Substitutions in a nanobody against a Bacteroidota Hsp90 activator homologue domain

The target is an Activator of Hsp90 ATPase homologue 1/2-like C-terminal domain-containing protein from Bacteroidota: MSEGKYVKQSYQFNASVADVWDALINPEKTRQYMFGCDPVTGWIPGEALDWVGAEDGITYVKGKLVQFDPPFIFSMTTYDPSAPIQDDYHVVGEYKLSHENGITTMEISQGDFSKVTNGDERFEEAKKSWKSAMEVFRKVVES

The starting binder is a 113-residue nanobody: DVQLVESGGGLVQPGGSLRLSCAASESIPSNSRMAWYRQGPGEQRELVAVIAFFGITYYADSVKGRFTISRDNAKNMVYLLMSNLRPEDTAVYYCNRSISGPWGQGTQVTVSS

In silico complex, binder last:
Amino acid sequence: MSEGKYVKQSYQFNASVADVWDALINPEKTRQYMFGCDPVTGWIPGEALDWVGAEDGITYVKGKLVQFDPPFIFSMTTYDPSAPIQDDYHVVGEYKLSHENGITTMEISQGDFSKVTNGDERFEEAKKSWKSAMEVFRKVVES
Amino acid sequence: DVQLVESGGGLVQPGGSLRLSCAASESIPSNSRMAWYRQGPGEQRELVAVIAFFGITYYADSVKGRFTISRDNAKNMVYLLMSNLRPEDTAVYYCNRSISGPWGQGTQVTVSS
């Protein structure tokens, strides 16, 4: 129980850090890989960051922007506002970018799923969702 | 294109249950958005339930607590389990990936004594 439960995934793109960063924050790009959702936020740490379906207007994910250090770090809390049980703790998702020799590396971290209701199931769903999103993300940034 | 075929509708008495099925012609990403809509006579199509990314679900207020959306990715199926059905649930039910289409034929649910 003392060790956390985090999704950790690493992706490399044949793209500039600027192009990868734009895809993380630009709604025209996020809609393509983040399941049709826009990030709705003022981009000020501590303020709300909601993920809203562009077609239906439904807020699927709520949270707060935690760290925003363009073009390298973007992290936020996330929770499902429609979940029947709401935890006091919300998992944190994080993107970290680095660039070397024409390749941009993105490290994705999300957790701690050991601290939330149904954490094992949510952890497995998150792994699948990140993998699926990043398959599309690659097409978006390398085209 | 992915074809979506709805089934499982029928005539049921008030208080009854039905399970609707949505079959996809090809594999759909396990975390992709899938939704059920319904259209009653002379009404606009309305959203009923969504199963979305990261396992998130959404339900219209009129069906919360009575309907459950689920998916079986191995079978390329999405389901809508409807319980405690009421006459006002009578409609053609459609499954869909995007509200802009394409739409299938739907499956008729009639709740009547």

Every structure and binding outcome here comes from prediction, and nothing has been measured. Numbering runs sequentially along each chain and follows no antibody scheme.

The site combines exposed aromatics, target Phe35 and Tyr60, with an acidic loop carrying Glu55 and Asp56 and a helix running through Glu125, Ser129 and Ser132. The nanobody's CDR2 covers the aromatics, CDR1 reaches both the helix and Asp56, and CDR3 meets Glu55. All substitutions are in the binder. Each mutant is made from the reference, the best design so far, and compared with it.

1. F54Y, T57R and I99Y alter CDR2 and CDR3. Binder Phe54 lies against target Phe35, Ala126, Ser129 and Trp130, while the backbones of Thr57 and Ile99 hydrogen-bond to target Ser82 and Glu55, respectively. Predicted affinity after these substitutions stands below that of the reference. The mutant has no reliable pose. A hydroxyl may be unwelcome in the largely nonpolar surroundings of Phe54, but either of the other changes could be responsible.

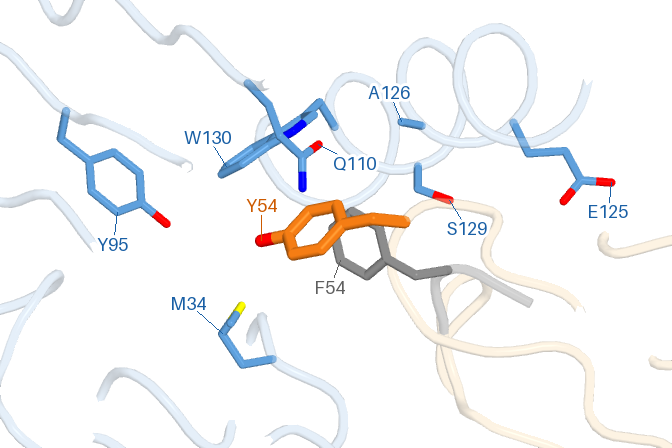
F54Y beside target Met34, Ala126, Ser129 and Trp130, with the old side chain gray, the new one orange and target residues blue. Throughout, dashed lines are the polar contacts of just the one model drawn; the discussion ignores those that don't recur across predictions.

2. A52L enlarges a binder residue resting on target Tyr60, and Y58A removes a ring lying against target Ile58. This mutant's modelled binding is weaker than that of the reference. Its placement is uncertain, but a plausible cost is the loss of cover over Ile58, which a methyl group can hardly supply.

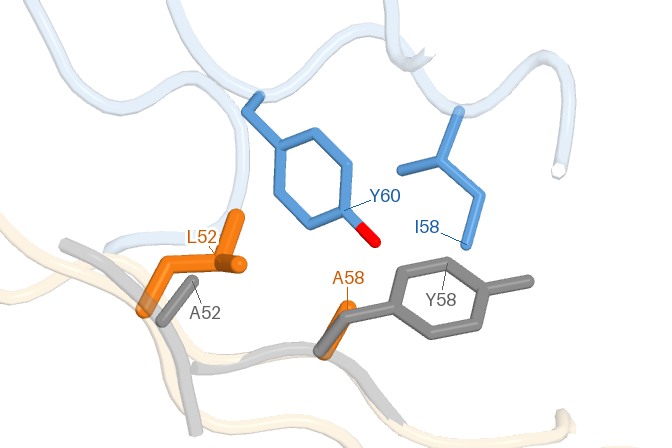
Y58A and A52L near target Ile58 and Tyr60, with the mutant laid onto the earlier design's pose.

3. G55L, T57P and S100Y come together. Binder Gly55 grazes target Glu125, Ser100 grazes target Glu55, and Thr57 makes its backbone hydrogen bond to target Ser82. Set against the reference, the mutant's computed affinity comes out behind. No dependable complex emerges. Proline lacks an amide hydrogen and restricts the backbone, so it may disturb the Ser82 bond, though the two bulky additions are also suspects.

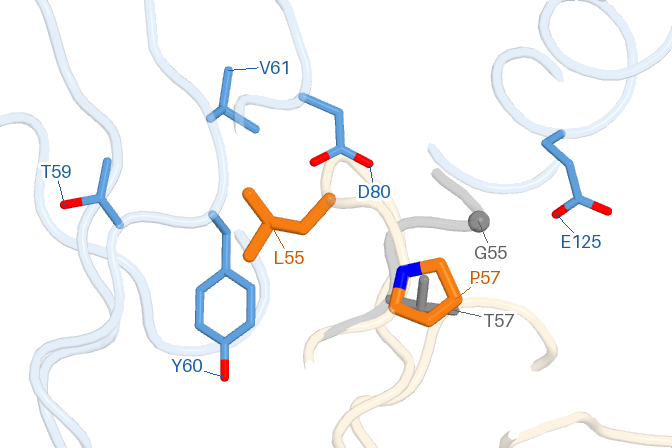
G55L and T57P superposed on the earlier pose, with target Tyr60, Val61, Asp80 and Glu125.

4. N31F, I56L and Y58L each introduce a nonpolar side chain. Binder Asn31 touches target Phe35 and hydrogen-bonds to Ser132 and the Ser129 backbone; binder Ile56 and Tyr58 meet target Asp80 and Ile58. Expected affinity falls below that of the reference. The new contacts cannot be assigned, but phenylalanine cannot reproduce asparagine's side-chain hydrogen bonds, and the ring at 58 is again missing.

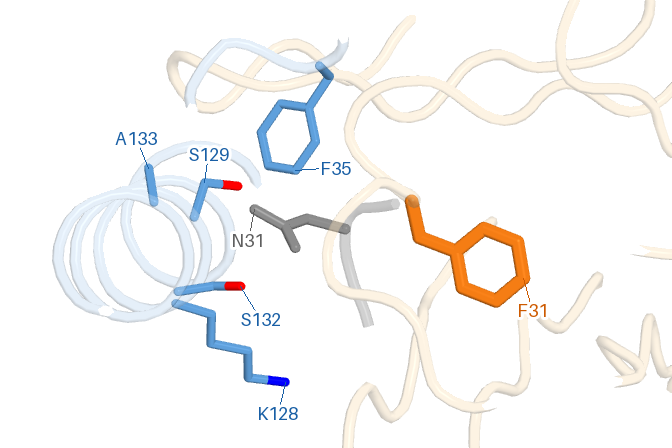
N31F among target Phe35, Lys128, Ser129, Ser132 and Ala133.

5. S32A changes a binder serine with no persistent target contact, and A52I replaces the alanine on target Tyr60. Binding is predicted to be about on par with that of the reference, so neither is kept. Ala32 just brushes target Phe35, and Ile52 still rests on Tyr60. The larger side chain seems to fit without finding a new partner.

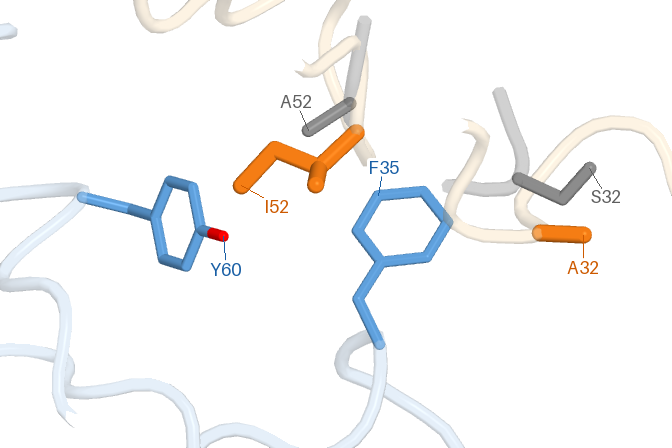
A52I and S32A with target Phe35 and Tyr60.

6. P29G is paired with S100Y. Binder Pro29 has no lasting contact with the target, and Ser100 only skims target Glu55. In predicted affinity, the mutant comes out behind the reference. It has no trustworthy pose, and the old contacts explain little. Glycine may loosen CDR1, or tyrosine may be too large at 100, which would also fit mutant 3.

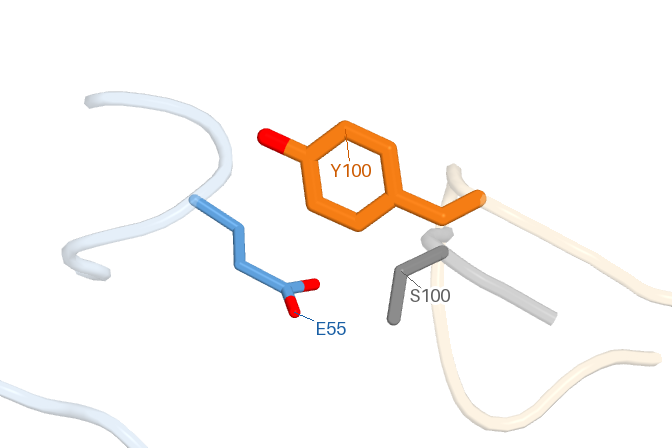
S100Y next to target Glu55.

7. S30L, G55R and Y58H span CDR1 and CDR2. Binder Ser30 and Gly55 make only glancing contact with target Lys128 and Glu125, while Tyr58 leans on target Ile58. Computed affinity stands above that of the reference, and all three substitutions are carried forward. Leu30 now lies against target Ser132, Arg55 against Arg122 and Glu125, and His58 against Ile58 and Tyr60. Binder Phe53 also shifts from target Cys37 and Val61 to Ser129 and Ala133. Fuller engagement of the helix, with a positive charge near its glutamates, is a likely reason, though no single substitution can take the credit.

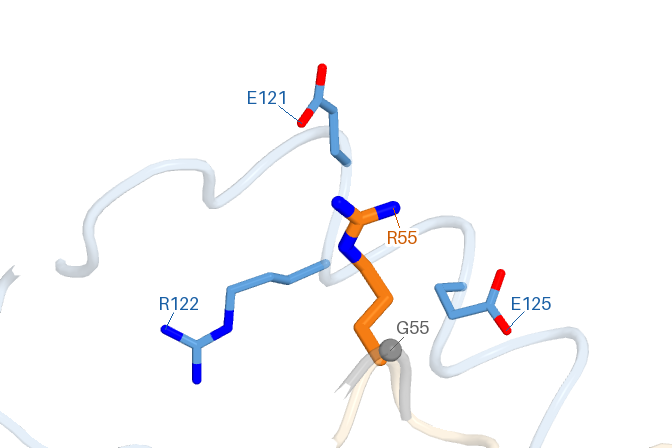
G55R alongside target Glu121, Arg122 and Glu125.

8. A52D, F54Y and I56V all fall in CDR2. In the new reference, Ala52 touches target Phe35, Phe54 meets Met34, Ala126, Ser129 and Trp130, and Ile56 covers Phe35, Tyr60 and Val61. This mutant's modelled binding is far weaker than that of the reference, with no convincing pose. Burying a carboxylate against an aromatic patch is probably costly, and the added hydroxyl and shorter valine may compound it.

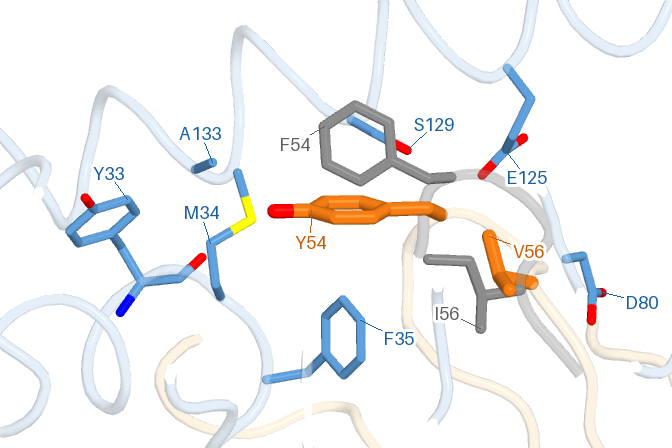
F54Y and I56V laid onto the earlier pose, near target Met34, Phe35, Asp80 and Ser129.

9. R55G removes the binder side chain lying along target Arg122 and Glu125, and S98D replaces a serine hydrogen-bonded to target Glu55. Set against the reference, expected affinity comes out behind. The geometry is unresolved, but both changes look electrostatically unfavorable: one takes a positive charge from the acidic stretch of helix, and the other brings a negative charge to the acidic loop.

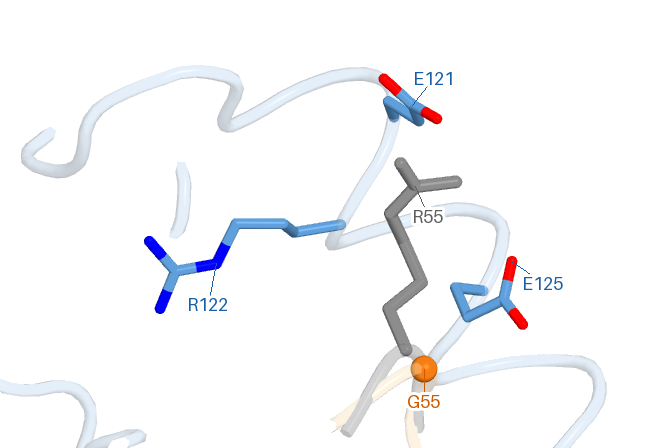
R55G with target Glu121, Arg122 and Glu125.

10. R33H, A52V and R55N replace the binder's salt-bridge partner for target Asp56, the alanine on target Phe35 and the arginine on the target helix. Predicted affinity stands below that of the reference. Without a secure pose the cause is an inference, but neither histidine nor asparagine offers arginine's reach or dependable charge.

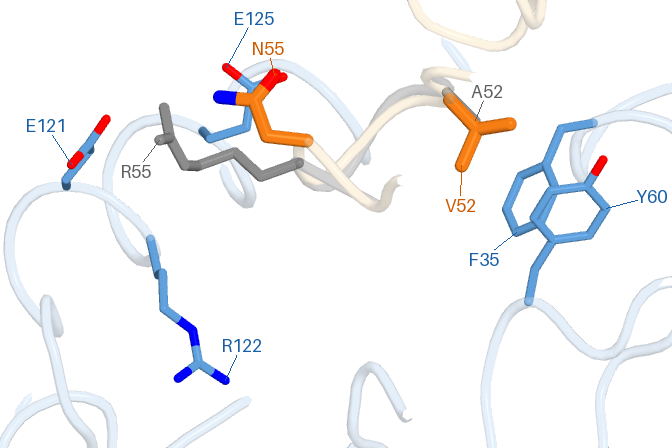
R55N and A52V with target Phe35, Tyr60, Arg122 and Glu125.

11. R33E and F53W change the binder arginine paired with target Asp56 and the ring that contacts target Met34, Phe35, Ser129 and Ala133. Binding is computed to be much weaker than that of the reference. The mutant cannot be placed reliably. Glu33 would turn attraction to Asp56 into repulsion, and the larger indole may also crowd its neighbors.

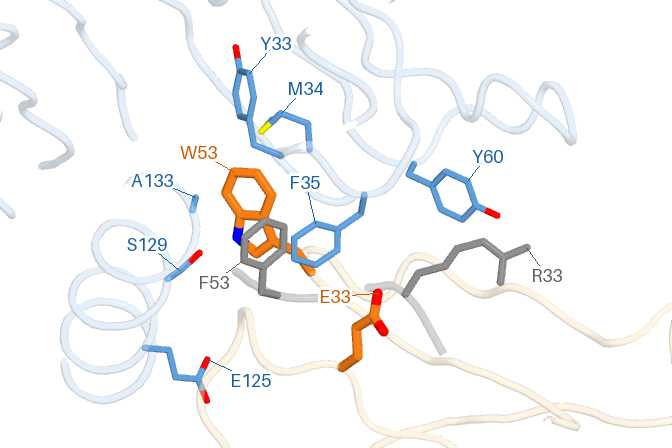
F53W and R33E with target Met34, Phe35, Tyr60, Ser129 and Ala133.

12. A52M lengthens the binder residue on target Phe35, and I99R replaces an isoleucine lying against target Glu55 and Asp56. Modelled affinity comes out roughly even with the reference, which is retained. Met52 reaches target Phe35, Cys37 and Tyr60, while Arg99 makes a backbone hydrogen bond to Glu55 but no salt bridge. Binder Asn31 gains contact with Phe35 as Phe53 leaves target Met34 and Ala133, so gains and losses may cancel.

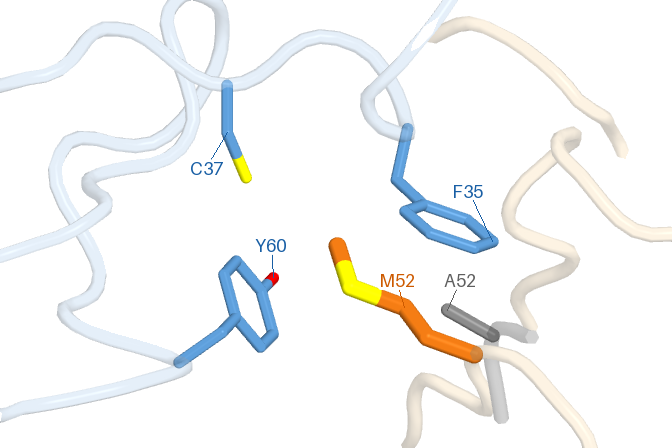
A52M against target Phe35, Cys37 and Tyr60.

13. R33L, R55V and I99V affect the binder's salt bridge to target Asp56, its contact with target Arg122 and Glu125, and its packing against the acidic loop. Expected affinity stands far below that of the reference. No well-defined pose is available, but as in mutant 10 both arginines are gone, and aliphatic replacements would leave the target's carboxylates without those charged partners.

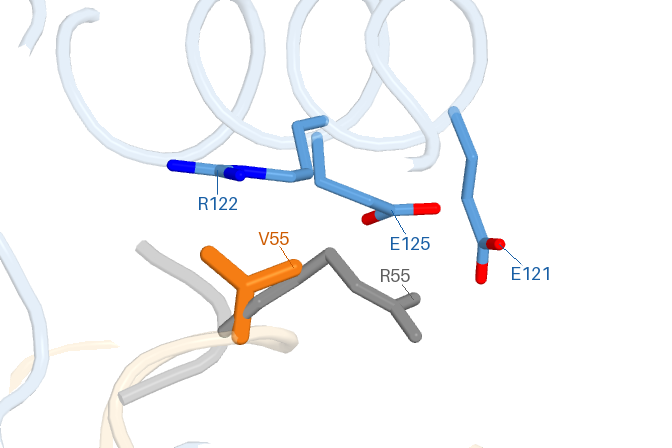
R55V near target Glu121, Arg122 and Glu125.

14. P29N and A52I replace the binder proline, which has no regular target partner, and the alanine on target Phe35. This mutant's predicted binding is stronger than that of the reference, and it becomes the new reference. Asn29 hydrogen-bonds to the side chain and backbone of target Ser132, and Ile52 spans Phe35 and Tyr60. Binder Asn31 gains a backbone-to-backbone hydrogen bond with Phe35, while Phe53 and Phe54 give up some packing. A52I made little difference in mutant 5, so the gain may depend on Asn29 or on the changed background.

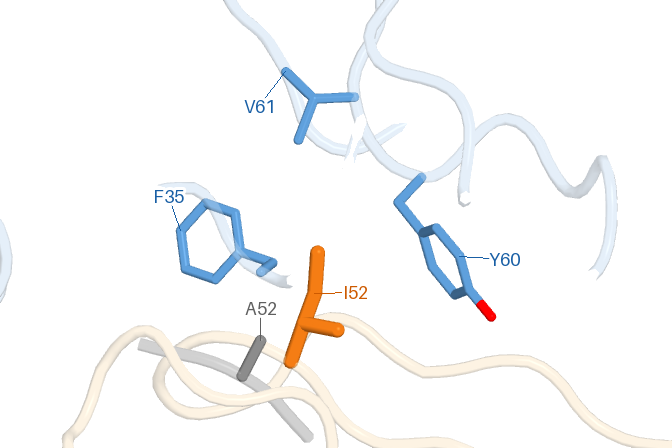
A52I with target Phe35, Tyr60 and Val61.

15. V50A, F54P and S100A each make a side chain smaller. Binder Val50 rests on target Tyr60, Phe54 by now lies only against target Glu125, and Ser100 grazes target Glu55. Set against the reference, computed affinity comes out far ahead, and all three are carried forward. The new residues keep the same partners. Binder Arg33 gains packing against Tyr60, while Asn31 loses its hold on target Ser129 and Ala133. These contacts do not explain so large a gain. Proline may stiffen CDR2 in a suitable shape, and Ala50 may make room for Arg33.

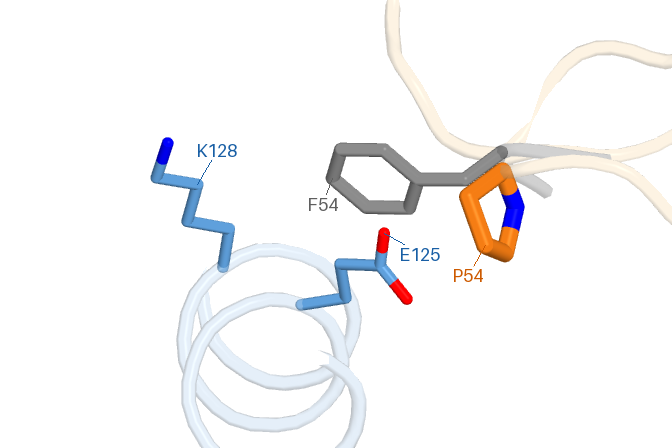
F54P beside target Glu125 and Lys128.

16. N31E, R33Y and F53I are combined. Binder Asn31 now hydrogen-bonds to the target backbone at Gln32, Tyr33 and Phe35; Arg33 pairs with target Asp56 and leans on Tyr60; and Phe53 lies on target Glu125 and Ser129. Predicted affinity stands far below that of the reference, and the pose is uncertain. Glutamate's side chain cannot donate hydrogen bonds as asparagine's does, and tyrosine cannot form the salt bridge, so CDR1 probably loses much of its grip.

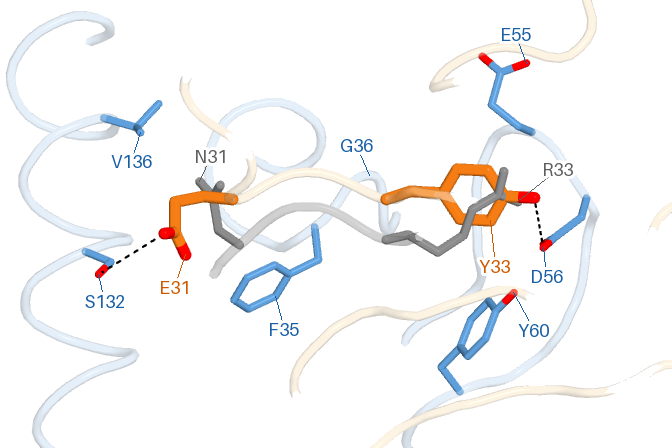
N31E and R33Y with target Phe35, Asp56, Tyr60 and Ser132.

The best design overall is mutant 15, predicted to bind far better than the start. It carries P29N, S30L, V50A, A52I, F54P, G55R, Y58H and S100A, and its interface is modelled with confidence.

Its sequence is: DVQLVESGGGLVQPGGSLRLSCAASESINLNSRMAWYRQGPGEQRELVAAIIFPRITHYADSVKGRFTISRDNAKNMVYLLMSNLRPEDTAVYYCNRSIAGPWGQGTQVTVSS

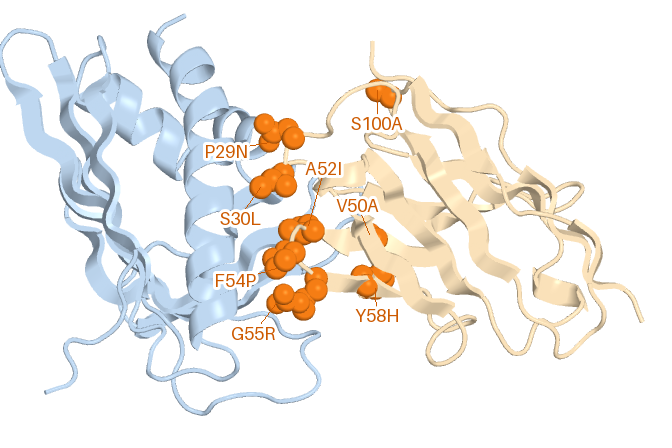
The whole final complex, with the target pale blue, the binder pale orange and the side chains that differ from the start as orange spheres.

The predictions favor a binder that covers the target's aromatic patch and places positive charges at the acidic groups around it. Because the substitutions come in groups, each positional preference is an inference. In the final model, binder Arg33 forms a salt bridge with target Asp56, and Arg55 does so with Glu121 and Glu125. Aliphatic side chains suit the patch, with binder Ile52 on target Phe35 and Tyr60, and Ile56 and a small Ala50 also on Tyr60. A ring at binder position 58, histidine here, appears to suit target Ile58.

Elsewhere the models favor small polar side chains and close backbone contact: binder Asn31 against the target main chain, Asn29 at target Ser132, Ser98 and the Ile99 backbone at target Glu55, and the Thr57 backbone at target Ser82. Binder Leu30, Phe53 and a compact Pro54 supply packing along the helix.

The changes to avoid are those seen in mutants with weaker predicted binding: removing either arginine, replacing Asn31 or Phe53, losing the ring at 58, placing tyrosine at 54 or 100, and adding a carboxylate at 31, 33, 52 or 98, facing a site that is already acidic or nonpolar.